# Design review: a minibinder for a Bacillota helix-turn-helix regulator

The target is a helix-turn-helix transcriptional regulator from Bacillota, and the sequence used may be a single domain of it.

Target sequence: MNTKIKEIKMYLKRLRDLREDMDLKQSEIAKILNIQQTVYSRYERGFQNIPLEHLIKLANMYNVSLDYIFGRTNNKKINQ

Starting binder, 75 residues: MTKEEAKAKQEAAKEKALAEMRELAKKKPGPLAGGVIFYLFLVFDKAIKEGPGDPEVEKENNEAIEQIKKVILSQ

Predicted complex (target, then binder):
């Protein structure tokens, strides 16, 4: 239970931190994904789950693994 | 069907889907399996909270399961 809650909070924080580290606005991510900014904002705040397609696209763009985004590892770099 | 019965059915479906994806990942191991299985957990958690028995939510869950299978098989 506590581990699950911690992973959910890290997931949202990591999405926000990755975007901010690249100095990108939510509206710019929304354009990349071809969605409305308000939709992306709901994803990042946890009101809706981001579709897997979008999440994989963001992981590739940020050059990180899904495991990193979900907090399953602290290793930011992709290891294929 | 009551909300409690629909929730219990969805929790059973969640456990079955997670077990099936873990078994698939054992047969086809790769770097994406852990992440996409965790994503399936998130999708079911939302479904249980927002609408046990809602047909649109069930459709979204089924689509997520199929997408996760494709990712595991293609990794």
């Amino acid at each position: 239970m506590n581990t699950k809650i911690k992973e959910i909070k890290m997931y949202l924080k990591r999405l926000r931190d990755l975007r901010e580290d690249m100095d990108l606005k939510q509206s710019e991510i929304a354009k990349i994904l071809n969605i409305q900014q308000t939709v992306y904002s709901r994803y990042e705040r946890g009101f809706q789950n981001i579709p897997l397609e979008h999440l994989i696209k963001l992981a590739n763009m940020y050059n990180v693994s899904l495991d990193y985004i979900f907090g399953r590892t602290n290793n930011k770099k992709i290891n294929q | 069907m009551t909300k409690e019965e629909a929730k219990a059915k969805q929790e059973a479906a969640k456990e079955k889907a997670l077990a099936e994806m873990r078994e698939l990942a054992k047969k086809k191991p790769g770097p994406l399996a852990g992440g996409v299985i965790f994503y399936l957990f998130l999708v079911f958690d939302k479904a249980i909270k927002e609408g046990p028995g809602d047909p649109e939510v069930e459709k979204e869950n089924n689509e997520a399961i199929e997408q996760i299978k494709k990712v595991i098989l293609s990794q």

The site includes the target's N-terminal stretch (M1, K4, I5, E7, I8, Y11), a loop (G46, N49, I50, P51), the helical residues L52, L55 and I56, and a patch formed by L66, D67, F70 and R72. The binder meets it mainly through helix 2. None of these binders has been made or assayed, so all structures and outcomes are predictions.

Each candidate edits the baseline, the best binder so far, and is compared with it.

## The surface around target L52

The first candidate carries Y39->W in helix 2, and the calculation favors it. The tyrosine hydrogen-bonds to the backbone of target I50 and L52 and rests against P51, L52, L55 and F70. Tryptophan keeps the I50 bond and all the packing except that with L55, while binder L32 gains contact with target L66. The broader ring may suit this nonpolar surface, though the contacts show no obvious advantage. W39 enters the baseline.

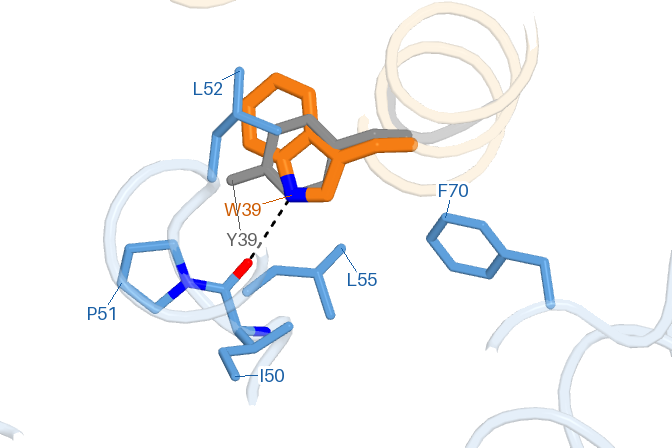
Y39->W beside target I50, P51, L52, L55 and F70, with the old side chain gray, the new one orange and target residues blue. Here and below, any dashes link polar atoms that lie close in one sampled model; the text follows the consensus of the predictions, so the two can differ.

I68->V, in helix 3, is predicted to strengthen binding. Both side chains only graze target L52, so the contacts do not explain the gain. V68 is carried forward.

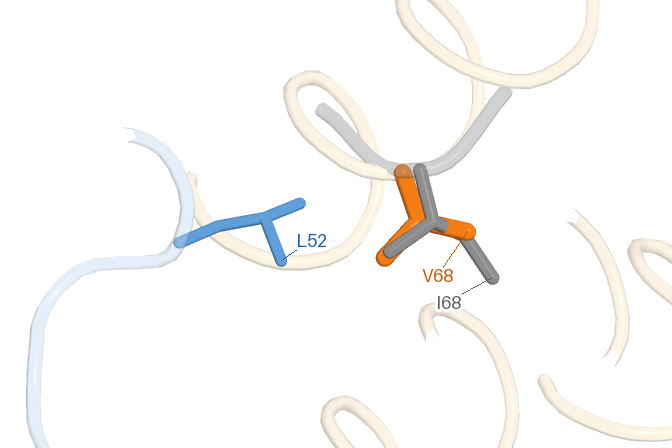
I68->V beside target L52.

With W39->I, the modelled interface deteriorates sharply. The calculation cannot place this binder reliably, so there are no new contacts to inspect. A short, branched side chain probably cannot span target P51, L52 and F70, and it has no donor for the I50 backbone. W39 stays.

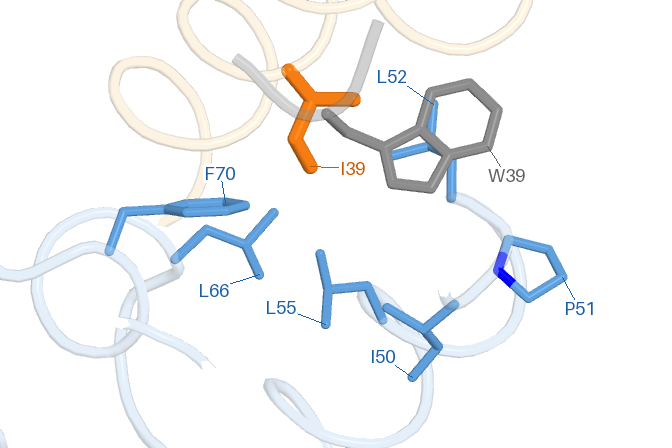
W39->I with target I50, P51, L52, L55, L66 and F70.

The reversal W39->Y, now alongside V68, is predicted to be tolerated, with little net change. Tyrosine recovers its bond to the target L52 backbone and its contact with L55, but does not keep tryptophan's contact with P51. Tryptophan's earlier advantage thus seems to depend on context. The baseline keeps W39.

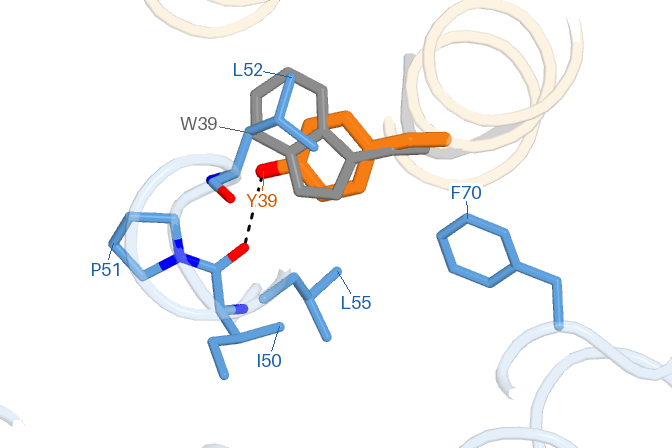
W39->Y with target I50, P51, L52, L55 and F70.

## Target F70 and its surroundings

F38->Y adds a hydroxyl to a helix 2 ring and is disfavored by the calculation. Phenylalanine lies against target E7 and F70, whereas tyrosine hydrogen-bonds to E7 and touches F70 and R72. Binder G35 loses its backbone bond to target D67, and binder L42 leaves target I8. The new bond may not repay those losses, and F38 is retained.

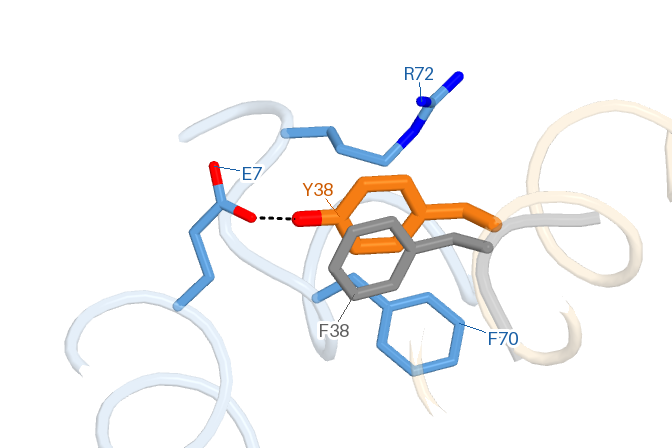
F38->Y with target E7, F70 and R72.

Together, L32->S and L42->Y in helix 2 are predicted to weaken binding greatly. Serine scarcely reaches target L66, which the leucine contacts. At position 42, tyrosine keeps target I8 and Y11 but loses F70. Either loss of nonpolar packing could be responsible, and neither edit is kept.

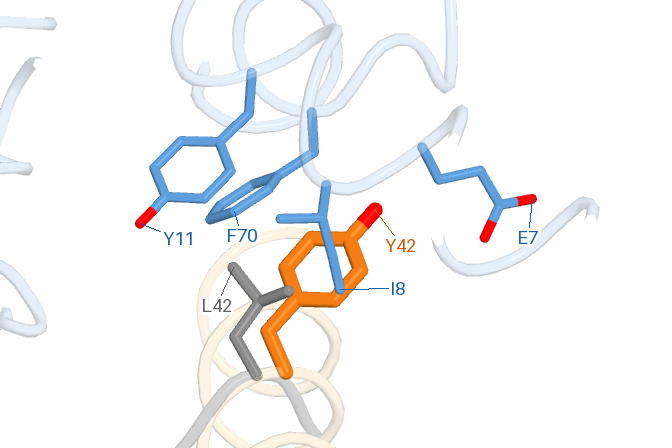
L42->Y with target E7, I8, Y11 and F70.

W39->E is predicted to be severely damaging. No dependable bound arrangement emerges. Glutamate would put a charge where the ring covers target P51, L52 and F70, and it cannot donate the hydrogen bond to I50. As with isoleucine, the likely problem is the loss of a large aromatic side chain with a donor. The baseline stands.

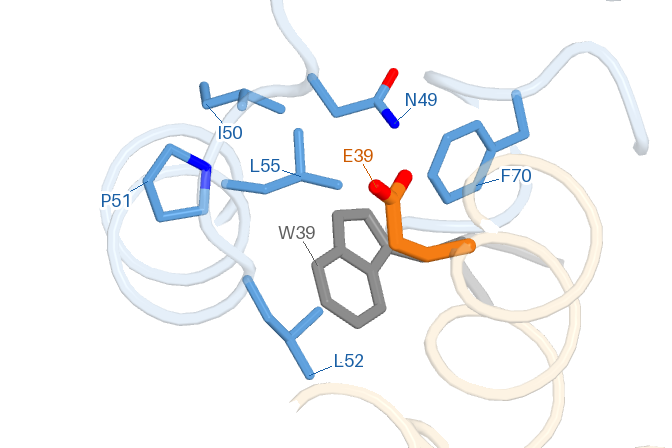
W39->E laid onto the earlier design's pose, with target N49, I50, P51, L52, L55 and F70.

## The target loop and the L66 patch

The calculation disfavors K46->L, toward the end of helix 2. Lysine hydrogen-bonds to the backbone of target F47, while leucine settles against I8 instead. A polar link to the loop appears to be worth more than this packing, and K46 remains.

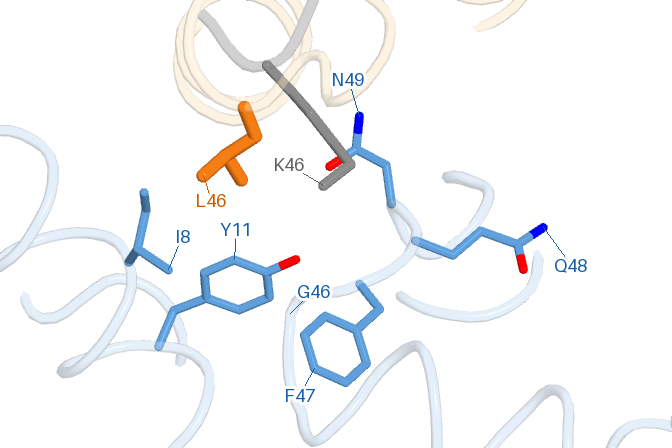
K46->L with target I8, Y11 and G46 through N49.

When G35->A and A47->G are combined in helix 2, the modelled interface improves. G35 makes a backbone hydrogen bond to target D67, whereas A35 nestles against L66 and F70. Position 47 has no persistent target contact in either form. Nearby, binder G34 gains a backbone bond to target R72, and binder W39 gains target L55 while losing its I50 bond. The added methyl group plausibly fills a small hydrophobic space, but no candidate separates the edits. Both join the baseline.

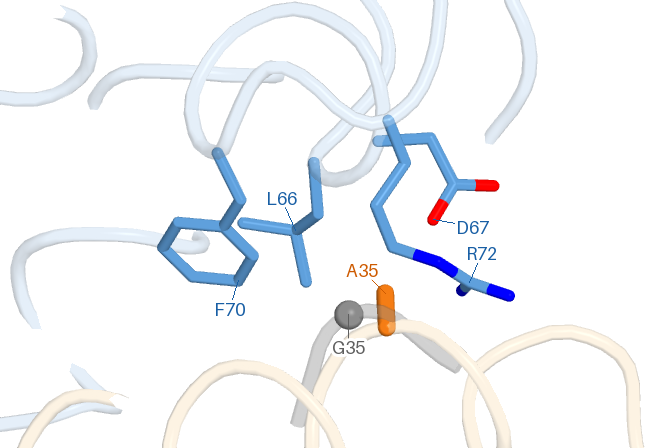
G35->A with target L66, D67, F70 and R72.

The helix 3 pair E60->N and Q67->L is strongly disfavored by the calculation. E60 only skims target N49, but Q67 lies against L52 and hydrogen-bonds to its backbone. Leucine's side chain cannot make that bond, which may matter, although the candidate has no trustworthy placement in which to check. Both edits are set aside.

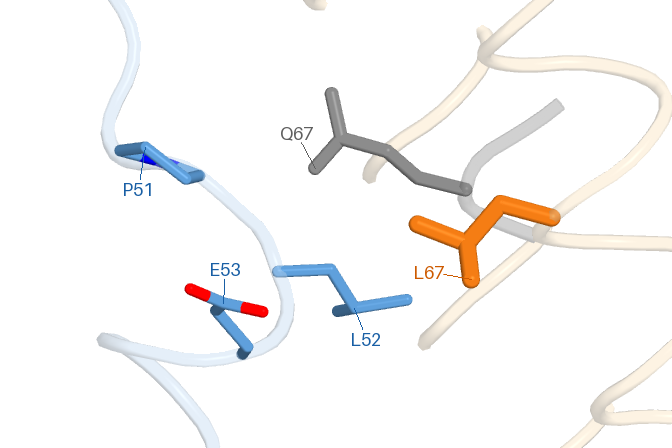
Q67->L with target P51, L52 and E53.

F38->N with K46->E is predicted to be highly damaging. Asparagine keeps the ring's contact with target R72 but loses F70. Glutamate gives up the lysine's backbone bond, which in this baseline goes to target G46, and finds no lasting partner. Helix 2 probably loosens at both places, and the baseline is unchanged.

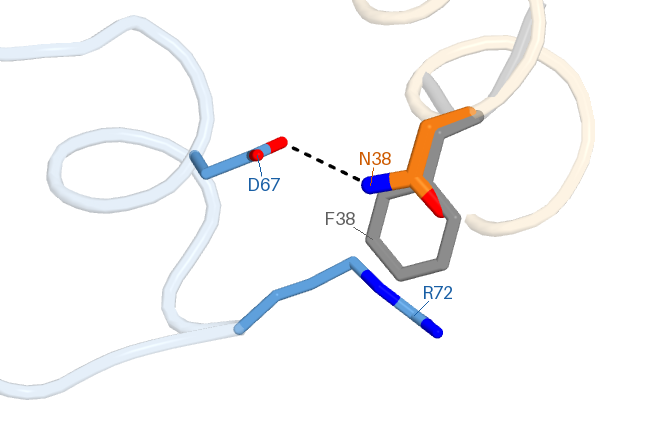
F38->N with target D67 and R72, the old binder laid onto the new pose.

## The target's N-terminal helix

F41->K and K49->I, both in helix 2, are predicted to strengthen binding greatly. F41 leans on target K4, while its replacement forms a salt bridge with E7. K49 touches target I5, and isoleucine extends that contact to M1 and K4. Binder E11 also gains a salt bridge with target K4. Better charge pairing and wider packing may both contribute, in unknown shares. The pair is carried forward.

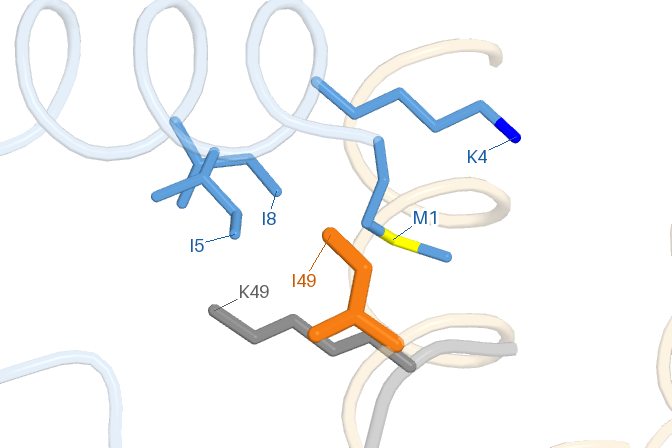
K49->I with target M1, K4, I5 and I8.

With V43->A and D45->E in the same helix, the modelled interface deteriorates substantially. Alanine almost loses the valine's contact with target N49. Glutamate touches target K4 and I8 but lacks the aspartate's salt bridge to K4, and the bridge from binder E11 disappears too. Keeping the charge may not suffice when the reach changes, though the smaller residue at 43 could also be responsible. Neither edit is adopted.

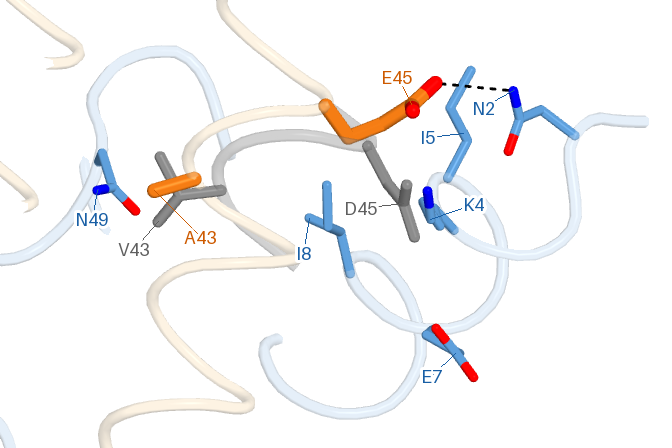
D45->E and V43->A with target N2, K4, I5, E7, I8 and N49.

## The flanks at target R72, K4 and L52

The calculation disfavors F38->N paired with Q67->E. Position 38 again keeps target R72 and loses F70, while glutamate preserves both the glutamine's packing and its backbone bond at target L52. Binder W39 also parts from target Y11. The contacts point toward position 38 without isolating it, and the baseline holds.

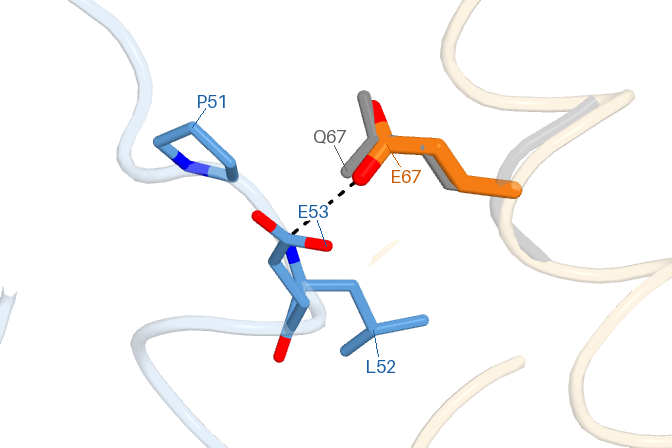
Q67->E with target P51, L52 and E53.

Combining E11->D in helix 1 with L32->S in helix 2 is predicted to weaken binding severely. The shorter acid loses the salt bridge to target K4, and binder G34 loses its bond to target R72. Leucine and serine both merely brush target L66 here. Still, both candidates containing S32 fare very poorly, so the lost bridge cannot take all the blame. E11 and L32 stay.

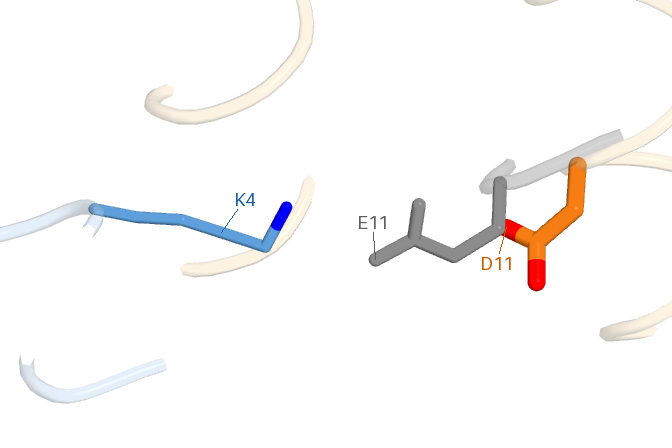
E11->D beside target K4.

On its own, F38->N is predicted to be damaging. Contact with target R72 survives and that with F70 goes, as do the link from binder W39 to target Y11 and the salt bridge from binder D45 to target K4. The setback resembles that of the pairing with Q67->E, suggesting that losing the ring is enough to explain that result. F38 is kept.

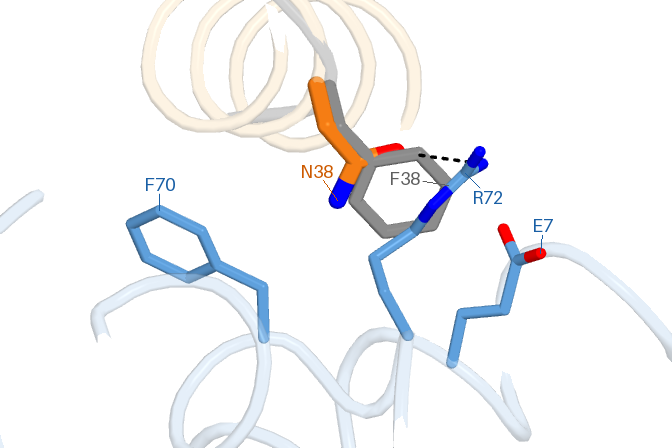
F38->N with target E7, F70 and R72.

V71->W in helix 3 is predicted to be tolerated, leaving the design about level. Both side chains rest on target L52, and the larger one finds no further partner. Elsewhere, binder W39 trades target Y11 for I50 and P51, and binder D45 loses its salt bridge. The extra bulk seems to bring no net benefit, so V71 remains.

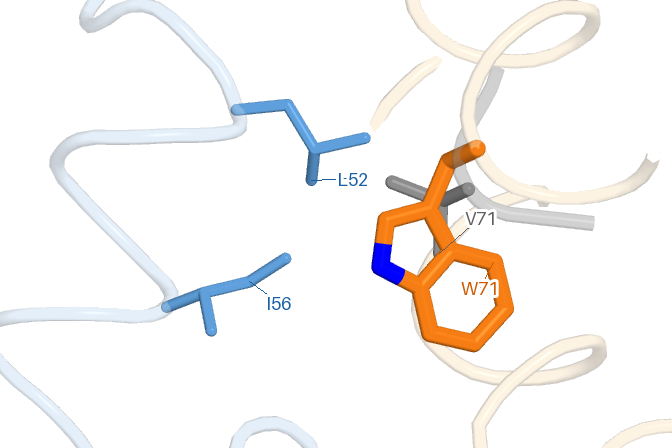
V71->W with target L52 and I56.

## The whole interface

The best design overall is the baseline established by F41->K and K49->I, which also carries G35->A, Y39->W, A47->G and I68->V. The calculation strongly favors it over the start and models its interface with confidence.

Final sequence: MTKEEAKAKQEAAKEKALAEMRELAKKKPGPLAGAVIFWLKLVFDKGIIEGPGDPEVEKENNEAIEQVKKVILSQ

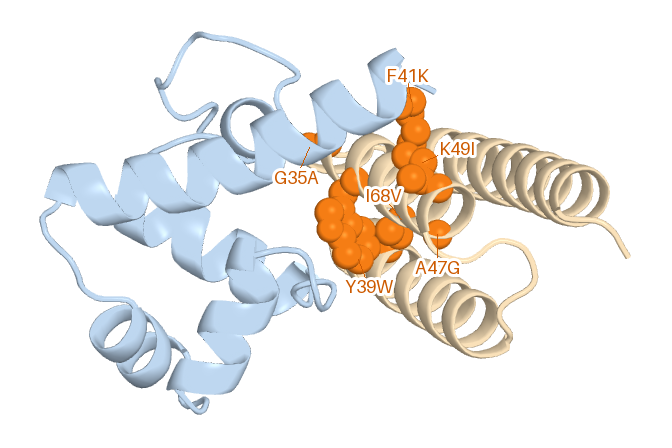
The final complex, with the target pale blue, the binder pale orange and side chains that differ from the start as orange spheres.

The predictions favor a binder whose helix 2 lays a hydrophobic face across target Y11, L52, L55, L66 and F70. Binder position 39 calls for an aromatic ring with a hydrogen-bond donor, either tryptophan or tyrosine, and position 38 prefers phenylalanine. A35, V36 and L42 complete that face, although none is assessed alone.

Around this core, the favored design pairs binder E11 and D45 with target K4, and binder K41 with target E7. Binder I49 covers the target's N-terminus, while K46 and Q67 offer polar side chains to the target backbone at G46 and L52. Except at position 46, the support for these choices comes from paired edits.

The predictions argue against isoleucine or glutamate at binder position 39, tyrosine or asparagine at 38, and leucine at 46. They also counsel caution with serine at 32, tyrosine at 42, alanine at 43, glutamate at 46, asparagine at 60, leucine at 67 and a change of acid length at 11 or 45, each of which appears only in strongly disfavored pairs.